# Substitutions in an antibody Fv directed at a MoaD/ThiS family protein

The target is a MoaD/ThiS family protein from unclassified Candidatus Bathyarchaeota.

Target sequence: MTLEMKTVEIRVKLLGFLARLHGSGEAALRFDESPRLRDLLEKLARRKRRFRKAIFDEDGGLRWNLLILVNRRDISVLEGLDTRLRDGDEVVLAPVSHIG

Starting heavy (HC) and light (LC) chain variable domains, each numbered sequentially: VH: QVQLVQSGAEVKKPGASVKVSCKASGYSNLNYIMHWVRQAPGQGLEWMGETLFLLNIQTYNEKFKGKATMTRDTSTSTAYMELSSLRSEDTAVYYCTITFLKEDASLYWGQGTLVTVSS VL: DIVMTQTPLSLSVTPGQPASISCRSSQSLVDSQGNNYLEWYLQKPGQSPKLLIYKVSNRLSGVPDRFSGSGSGTDFTLKISRVEAEDVGVYYCFQHDRLPLTFGQGTKLEIK

Computed backbone of the complex, before any changes:
Amino acid sequence: MTLEMKTVEIRVKLLGFLARLHGSGEAALRFDESPRLRDLLEKLARRKRRFRKAIFDEDGGLRWNLLILVNRRDISVLEGLDTRLRDGDEVVLAPVSHIG
Amino acid sequence: QVQLVQSGAEVKKPGASVKVSCKASGYSNLNYIMHWVRQAPGQGLEWMGETLFLLNIQTYNEKFKGKATMTRDTSTSTAYMELSSLRSEDTAVYYCTITFLKEDASLYWGQGTLVTVSS
Amino acid sequence: DIVMTQTPLSLSVTPGQPASISCRSSQSLVDSQGNNYLEWYLQKPGQSPKLLIYKVSNRLSGVPDRFSGSGSGTDFTLKISRVEAEDVGVYYCFQHDRLPLTFGQGTKLEIK
């Protein structure tokens, strides 16, 4: 059985110092199939060591000072890093000092 | 409990501008999106745009780009929408409404602001 | 843009009888997690719209259980099992899955 490949494009907005560390405040990332948020963040951080350290802690988890939205919803009401993404989804990453 | 209170009704002549305000109270943080919705007389509801309050990101319905300018003031928890170059077709009730980033259903509406544009 | 199409646009109902309102979206509203970001609002005469149902079928606290929502993907239905006089107004479906956010045209419910 041959699986049908689909191209998925995700738009990313990076705010604050994350934009500076990445080199751009906006990106469009393509995948062969519906990625998880984890896969998006790994691709976004590829070959960007300082940006990667701003996103992930030493254990590979997310830094506590990040706001991450998928289509204007906080990932805490989704599946966190396991949130699946569809073609045309928007992901916003922003550093915040504290969010309640 | 969240409350949205809008500024009062306005009567304007064509070509003028108007700035409608919407003050949120009863909510202690900025993890919300303020939306603006238009309802022309006898017509349905039309989404105009939103402000993601914490990050001050505006997204406009393309129809209203250049017509509407959305701003906010975090110190007073107040959103503003300014309409420029008013025409008779801009006569409508303008509502603010709120959605929360971390909740599935938490939508409150302001009482509406009637803007009347007549010569 | 996602177009939301309501039918009927006007409905006249004898008190105590059921009512059904259809809403069709031009694109699927299902996210990768299976959520449908489809809401139903009631705007009573002279009032702001009020949320009745969120995520297709979840009644907001305080909404009578005679209101029910169903559907998935592109086809959604609001049902009122027994219409009462207080149910008069205009009903809107609303999607908040994709920008721009869009409402249906509205369905005016009247009492015969």

All structures and binding effects described here are computed and would need to be confirmed by experiment.

## Round 1

The predicted affinity conferred by LC Y37M + LC R98G falls far below that of the starting design, the first running best. Originally, LC Y37 in CDR-L1 lies against target R73. LC R98 in CDR-L3 hydrogen-bonds to the backbone of target D87 and G88 and forms a salt bridge with target D89, though it also sits near the like charge of target R86. The variant has no reliable modelled pose, so the cost of losing the ring cannot be separated from that of losing the arginine.

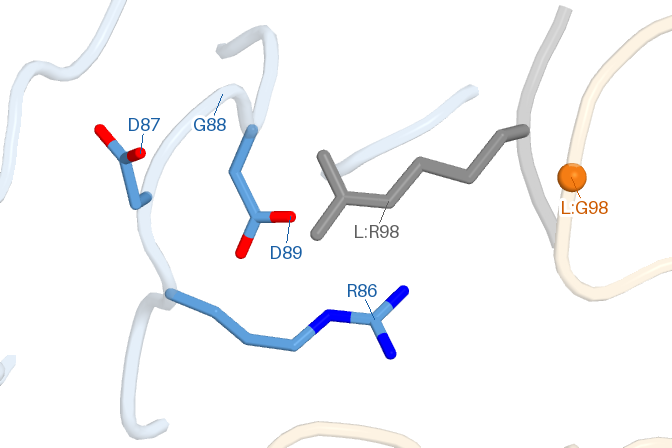
LC R98G near target R86, D87, G88 and D89, with the old side chain in gray, the new in orange and target residues in blue. Each close-up shows one of several predicted models, with close polar atoms joined by dashes; only those that persist from model to model count as bonds in the text.

## Round 2

Versus the running best, HC N31Y + HC S106G is predicted to bind better. In CDR-H1, HC N31 has no lasting contact, whereas tyrosine reaches target L67 and I99. HC 106 in CDR-H3 makes no stable contact as either serine or glycine. Covering hydrophobic surface with a ring is the likelier source of the gain, although an indirect effect of glycine remains possible. Both substitutions are carried forward.

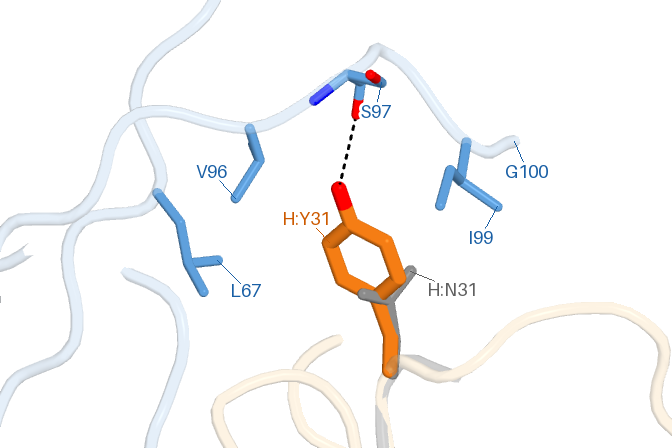
HC N31Y beside target L67, V96 and I99.

## Round 3

With HC K102R + LC D97T in place, the binder is expected to bind the target worse. In CDR-H3, arginine keeps the lysine's contact with target D74 and adds a salt bridge to it. In CDR-L3, threonine gives up the salt bridge between LC D97 and target R86, and LC S32 shifts from target R84 toward R86 and D89. The new ion pair apparently does not compensate for the disturbance on the light chain side.

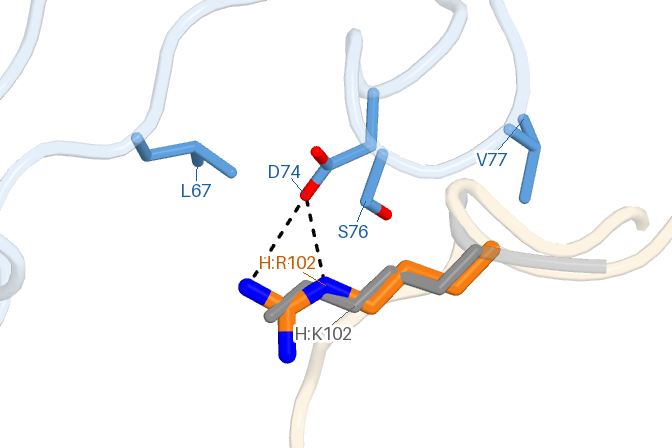
HC K102R beside target D74, S76 and V77.

## Round 4

The computed affinity conferred by HC K102R + HC E103K roughly equals that of the running best. HC R102 again pairs with target D74. Its CDR-H3 neighbour HC E103 only grazes target V77, and lysine there finds no regular partner. The extra salt bridge is either worth little, as is common for exposed ion pairs, or offset by the charge reversal next door. Neither substitution is kept.

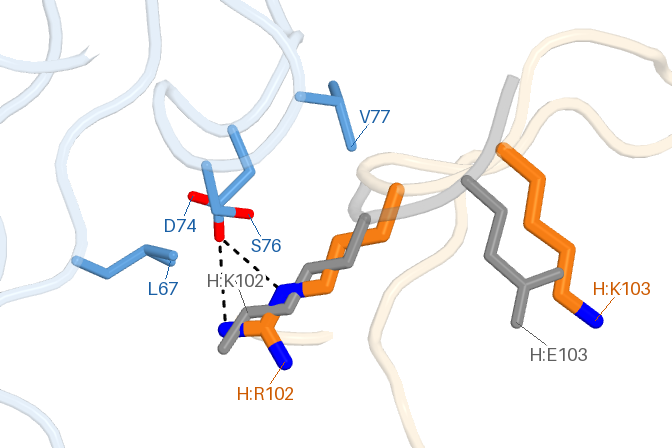
HC K102R + HC E103K near target D74, S76 and V77.

## Round 5

Versus the running best, LC Y37W + LC D97Q is predicted to bind worse. Tryptophan still offers target R73 an aromatic surface, but neutral glutamine loses the salt bridge to target R86 and merely brushes R73. Elsewhere, HC I33 loses contact with target R72, and hydrogen bonds to the backbone of target R84 and D87 disappear. Either the bulkier ring or the lost ion pair could unsettle the fit along these loops.

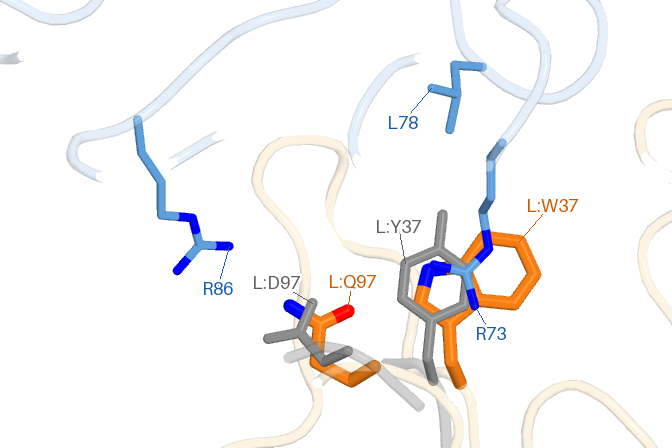
LC Y37W + LC D97Q with target R73, L78 and R86.

## Round 6

With HC Y31V + HC L52D + LC N35H in place, the modelled binder engages the target far worse. Valine replaces the ring that covers target L67 and I99. HC L52 in CDR-H2 lightly touches target L69, as LC N35 in CDR-L1 does target L78. The variant cannot be placed on the target with confidence. A carboxylate beside a strand leucine is a plausible liability, but the blame cannot be assigned to any one substitution.

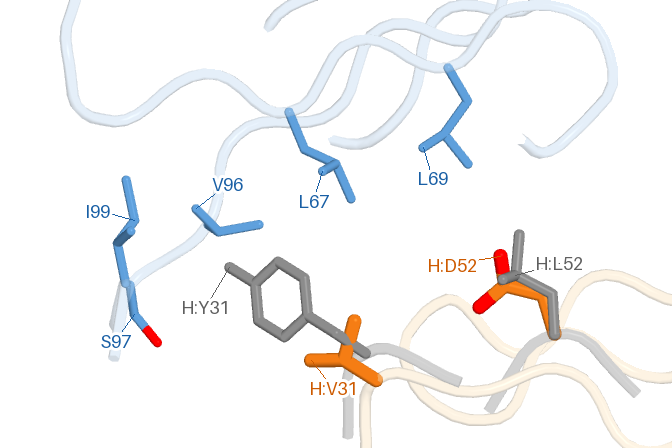
HC Y31V + HC L52D near target L67, L69 and I99.

## Round 7

The predicted affinity conferred by HC Y31P + HC D104N trails that of the running best by a wide margin. Proline loses the tyrosine's contacts with target L67 and I99, although HC L54 now meets I99. In CDR-H3, HC D104 skims target V77, and asparagine skims both V77 and R73. Proline's constraint on the CDR-H1 backbone may add to the lost packing, and removing an acid near target R73 may also cost something.

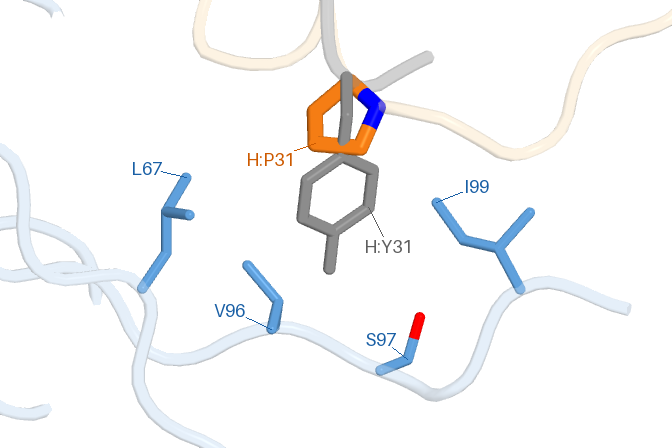
HC Y31P beside target L67, V96 and I99.

## Round 8

Versus the running best, HC I57E + HC K102R is expected to bind worse. In CDR-H2, HC I57 makes glancing contact with target K13 and L15. Glutamate forms a salt bridge with K13, while HC R102 forms its usual one with target D74. However, HC Y31 loses target L67, and LC Q33 loses its hydrogen bond to the target R84 backbone. Charged groups must shed water to pair, and these pairs seem not to repay that cost and the lost contacts.

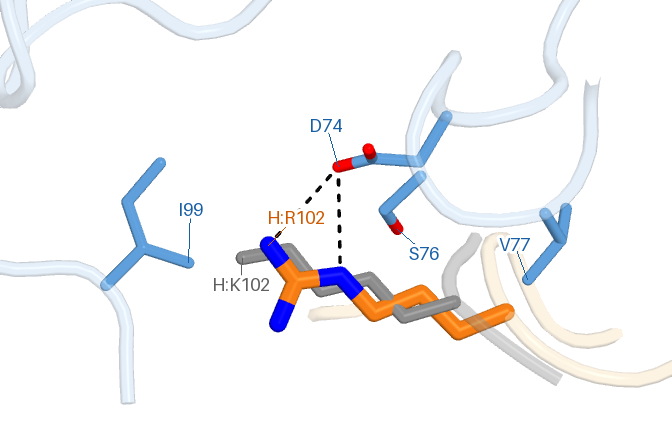
HC K102R near target D74, S76 and V77.

## Round 9

With HC Y31L + HC L54I + LC H96T in place, the binder is predicted to bind about as well as the running best. Leucine at HC 31 retains only a light touch on target L67, and HC 54 in CDR-H2 remains marginal beside the same residue. In CDR-L3, threonine preserves the histidine's hydrogen bonding to target R73, including the backbone bond. The tyrosine at HC 31 thus appears replaceable, at least in this combination. The running best is unchanged.

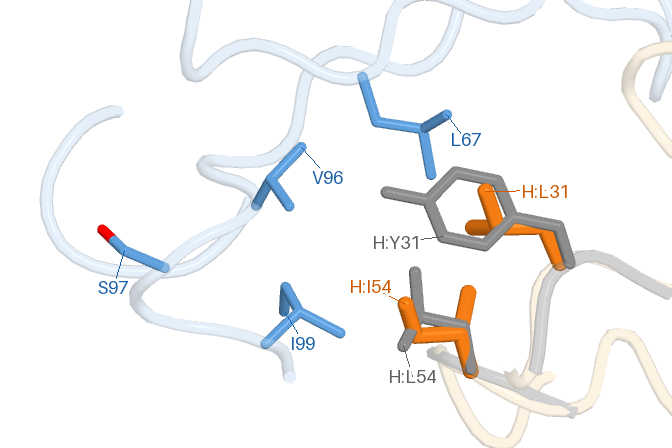
HC Y31L + HC L54I beside target L67, V96 and I99.

## Round 10

The modelled affinity conferred by LC Y37D + LC R98V is much lower than that of the running best. Aspartate fails to engage target R73 despite its complementary charge, suggesting that the tyrosine's reach and flat face matter more. Valine removes the like charge near target R86, but also the hydrogen bond to the target D87 backbone. The backbone hydrogen bond from LC H96 to target R73 goes too. As in round 1, changing these two positions together obscures their separate roles.

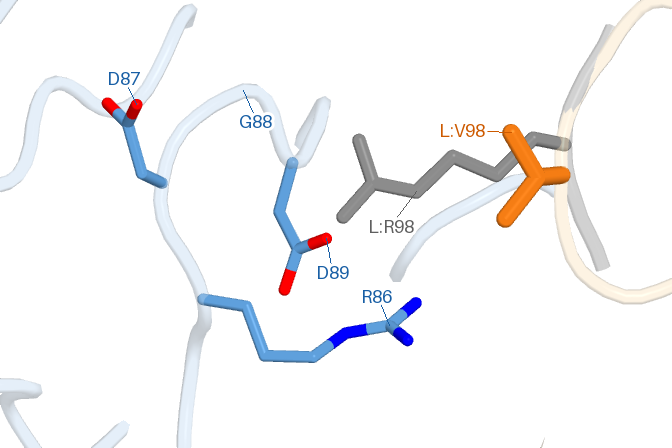
LC R98V near target R86, D87, G88 and D89.

## Round 11

Versus the running best, HC N29S + LC D97T is computed to bind worse. In CDR-H1, serine gains only a faint contact with target G100, where asparagine has none. Threonine again forfeits the salt bridge to target R86, and LC S32 again leaves target R84 for R86 and D89. The repeat of round 3 with a different companion points to LC D97T as the probable cause.

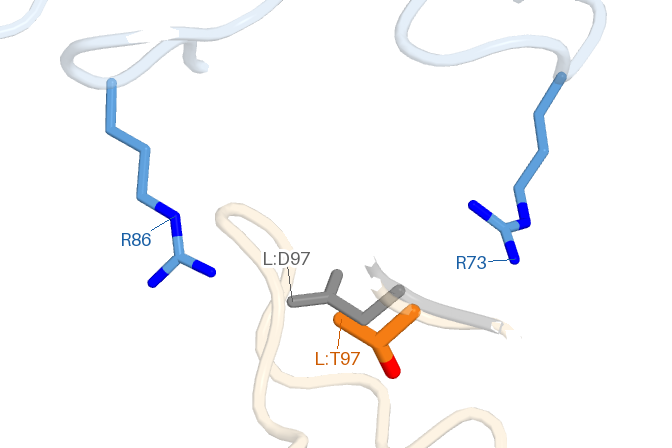
LC D97T with target R73 and R86.

## Round 12

With HC E50D + HC L55I in place, the binder is expected to bind the target about the same. Both positions lie in CDR-H2. The shorter aspartate keeps the salt bridge to target R72 but loses the glutamate's packing against it. Isoleucine still covers target L15 and L67, though no longer A94. Retaining the charge at one site and the hydrophobic character at the other seems sufficient here, but the pair is not carried forward.

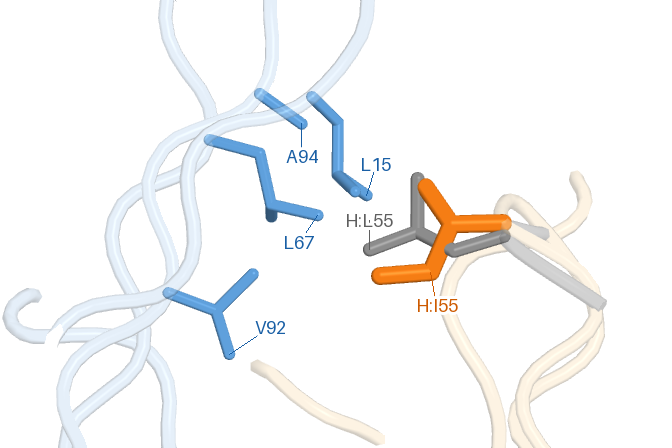
HC L55I against target L15, L67, V92 and A94.

## Round 13

The predicted affinity conferred by HC L101G + LC S32D + LC L101Y falls far short of that of the running best. HC L101 in CDR-H3 rests on target L69 and makes a backbone-to-backbone hydrogen bond with target D74. LC S32 in CDR-L1 contacts target R84 and bonds to its backbone, while LC L101 in CDR-L3 just reaches target R72. No dependable pose emerges for the variant. A loosened CDR-H3, a misplaced charge or a crowded ring could each contribute.

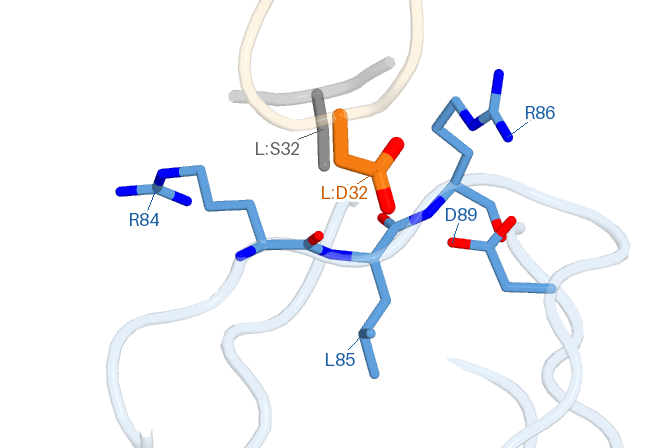
LC S32D, laid onto the earlier design's pose, near target R84, R86 and D89.

## Round 14

Versus the running best, HC N29G + HC I33Y + HC L54I is predicted to bind better. HC 29 stays free of stable contacts. In CDR-H1, tyrosine keeps the isoleucine's packing against target R72 and adds a hydrogen bond to its backbone, while HC I54 settles firmly onto target V96.

The CDR-H3 contacts also change. HC L101 releases target L69 and D74, HC K102 loosens from D74, and HC D104 now lies against target R73 and forms a salt bridge with it. Better engagement of target R72 and R73 may explain the gain, though no substitution is isolated. All three are carried forward.

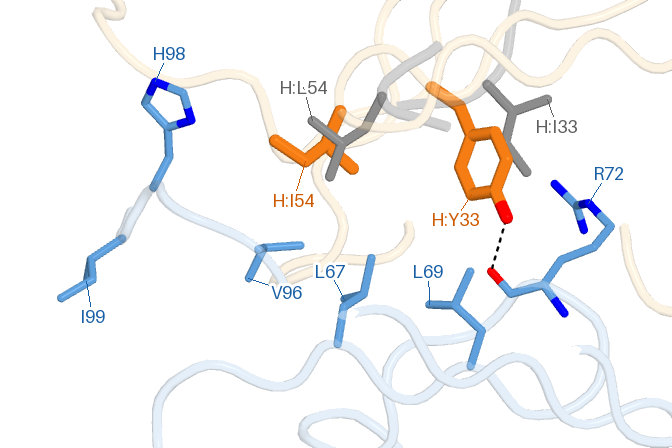
HC I33Y + HC L54I with target L67, R72 and V96.

## Round 15

With HC L55I + HC K102R in place, the modelled binder holds the target less well. Isoleucine maintains the leucine's contacts with target L15, L67 and A94. Arginine turns a marginal contact with target D74 into a salt bridge, but HC D104 loses its packing and salt bridge with target R73. This suggests that CDR-H3 trades one pairing for another, less useful one.

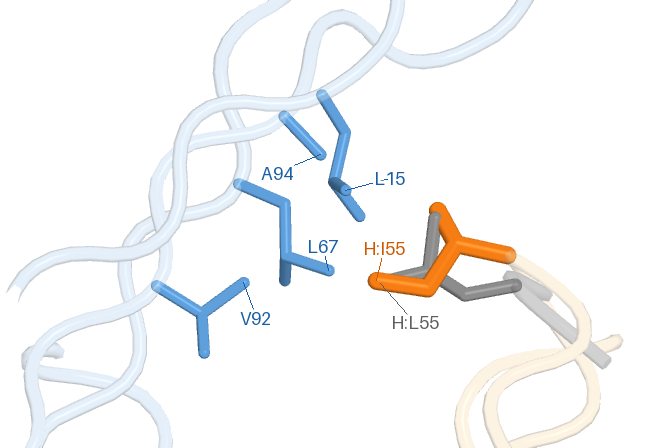
HC L55I beside target L15, L67, V92 and A94.

## Round 16

The computed affinity conferred by HC K102R + HC D104P trails that of the running best. Arginine once more pairs with target D74. Proline abandons the aspartate's salt bridge to target R73 and its packing against R73 and V77, and LC Q33 loses packing against target R84. Again, a bridge to target D74 appears a poor exchange for the one to R73.

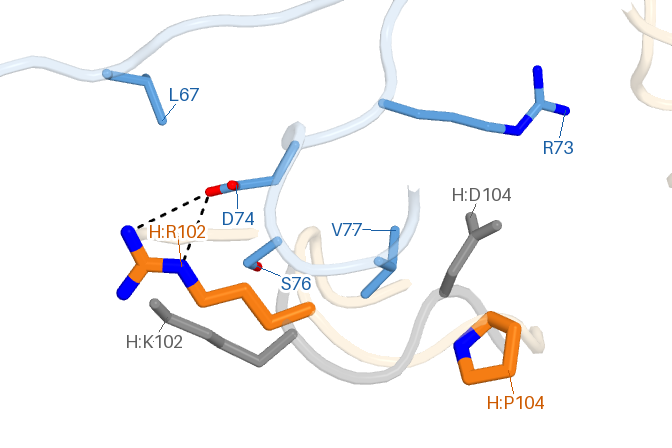
HC K102R + HC D104P with target R73, D74 and V77.

## Round 17

Versus the running best, HC T99D + HC D104P is predicted to bind far worse. In CDR-H3, HC T99 has no persistent contact, and aspartate there forms a salt bridge with target R72. Proline again loses target R73 and V77, while HC L101 regains target L69 and LC R98 pairs with target D89. The contacts alone do not explain so large a drop. One possibility is that a partly buried acid is costly where HC E50 already pairs with target R72.

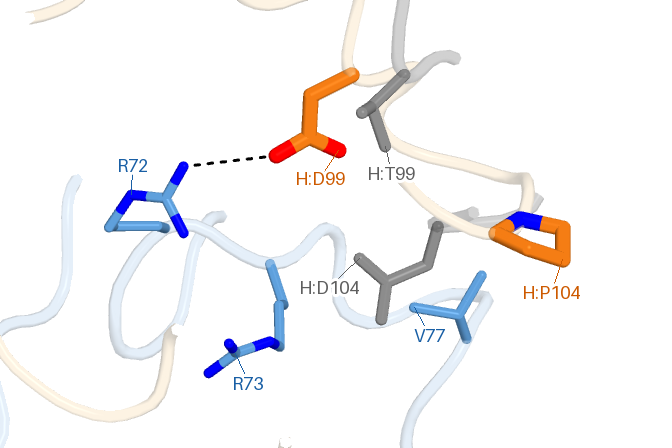
HC T99D + HC D104P with target R72, R73 and V77.

## Round 18

With HC Y31R + LC D97Y in place, the binder is expected to bind the target better. HC Y31, by now resting on target V96 and I99, gives way to an arginine that only skirts target L67 and V96. Tyrosine at LC 97 replaces the salt bridge to target R86 with a hydrogen bond, and LC Q33 gains contact with target E79. Unlike threonine or glutamine, tyrosine keeps R86 engaged, so that contact may matter more than the charge. The contacts do not fully account for the gain, and both substitutions are kept.

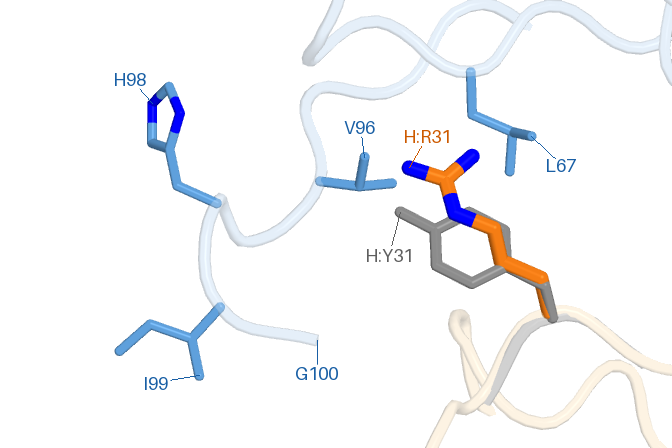
HC Y31R near target L67, V96 and I99.

## The final design and the target's preferences

The best design overall is that of round 18, which carries HC N29G + HC N31R + HC I33Y + HC L54I + HC S106G + LC D97Y relative to the start. It is predicted to bind far better than the starting design, with a confidently modelled interface.

Final sequences: VH: QVQLVQSGAEVKKPGASVKVSCKASGYSGLRYYMHWVRQAPGQGLEWMGETLFILNIQTYNEKFKGKATMTRDTSTSTAYMELSSLRSEDTAVYYCTITFLKEDAGLYWGQGTLVTVSS VL: DIVMTQTPLSLSVTPGQPASISCRSSQSLVDSQGNNYLEWYLQKPGQSPKLLIYKVSNRLSGVPDRFSGSGSGTDFTLKISRVEAEDVGVYYCFQHYRLPLTFGQGTKLEIK

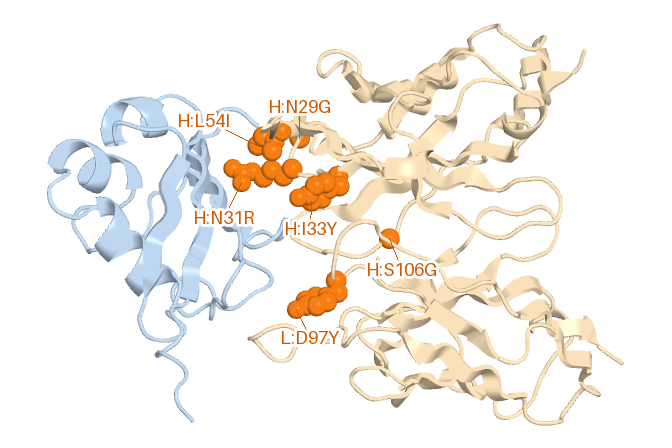
The whole final complex, with the target in pale blue, the binder in pale orange and side chains that differ from the start as orange spheres.

The predictions favor a binder that surrounds the target's loop arginines with both packing and polar contacts. Target R72 is best met by tyrosine at HC 33 and an acid at HC 50, with leucine at LC 99 alongside. Target R73 takes aspartate at HC 104, tyrosine at LC 37 and a hydrogen-bonding residue at LC 96. Target R84 and R86 suit the neutral polar LC S32 and LC Q33, together with a side chain at LC 97 that can bond to R86, such as tyrosine or aspartate.

On the target's hydrophobic surface, the predictions favor branched aliphatic side chains: leucine at HC 55 over target L15, L67 and A94, and isoleucine at HC 54 against target V96. HC 31 is more permissive, with tyrosine, leucine and arginine all appearing in variants that hold or improve predicted binding.

Because every substitution comes with companions, the cautions are inferences. The predictions disfavor threonine or glutamine at LC 97, proline at HC 31 or HC 104, replacing LC Y37 and LC R98 together, and new acids at HC 52, HC 57, HC 99 or LC 32. They give no support to adding salt bridges for their own sake: HC K102R pairs with target D74 every time, yet no variant carrying it is predicted to bind better than the running best.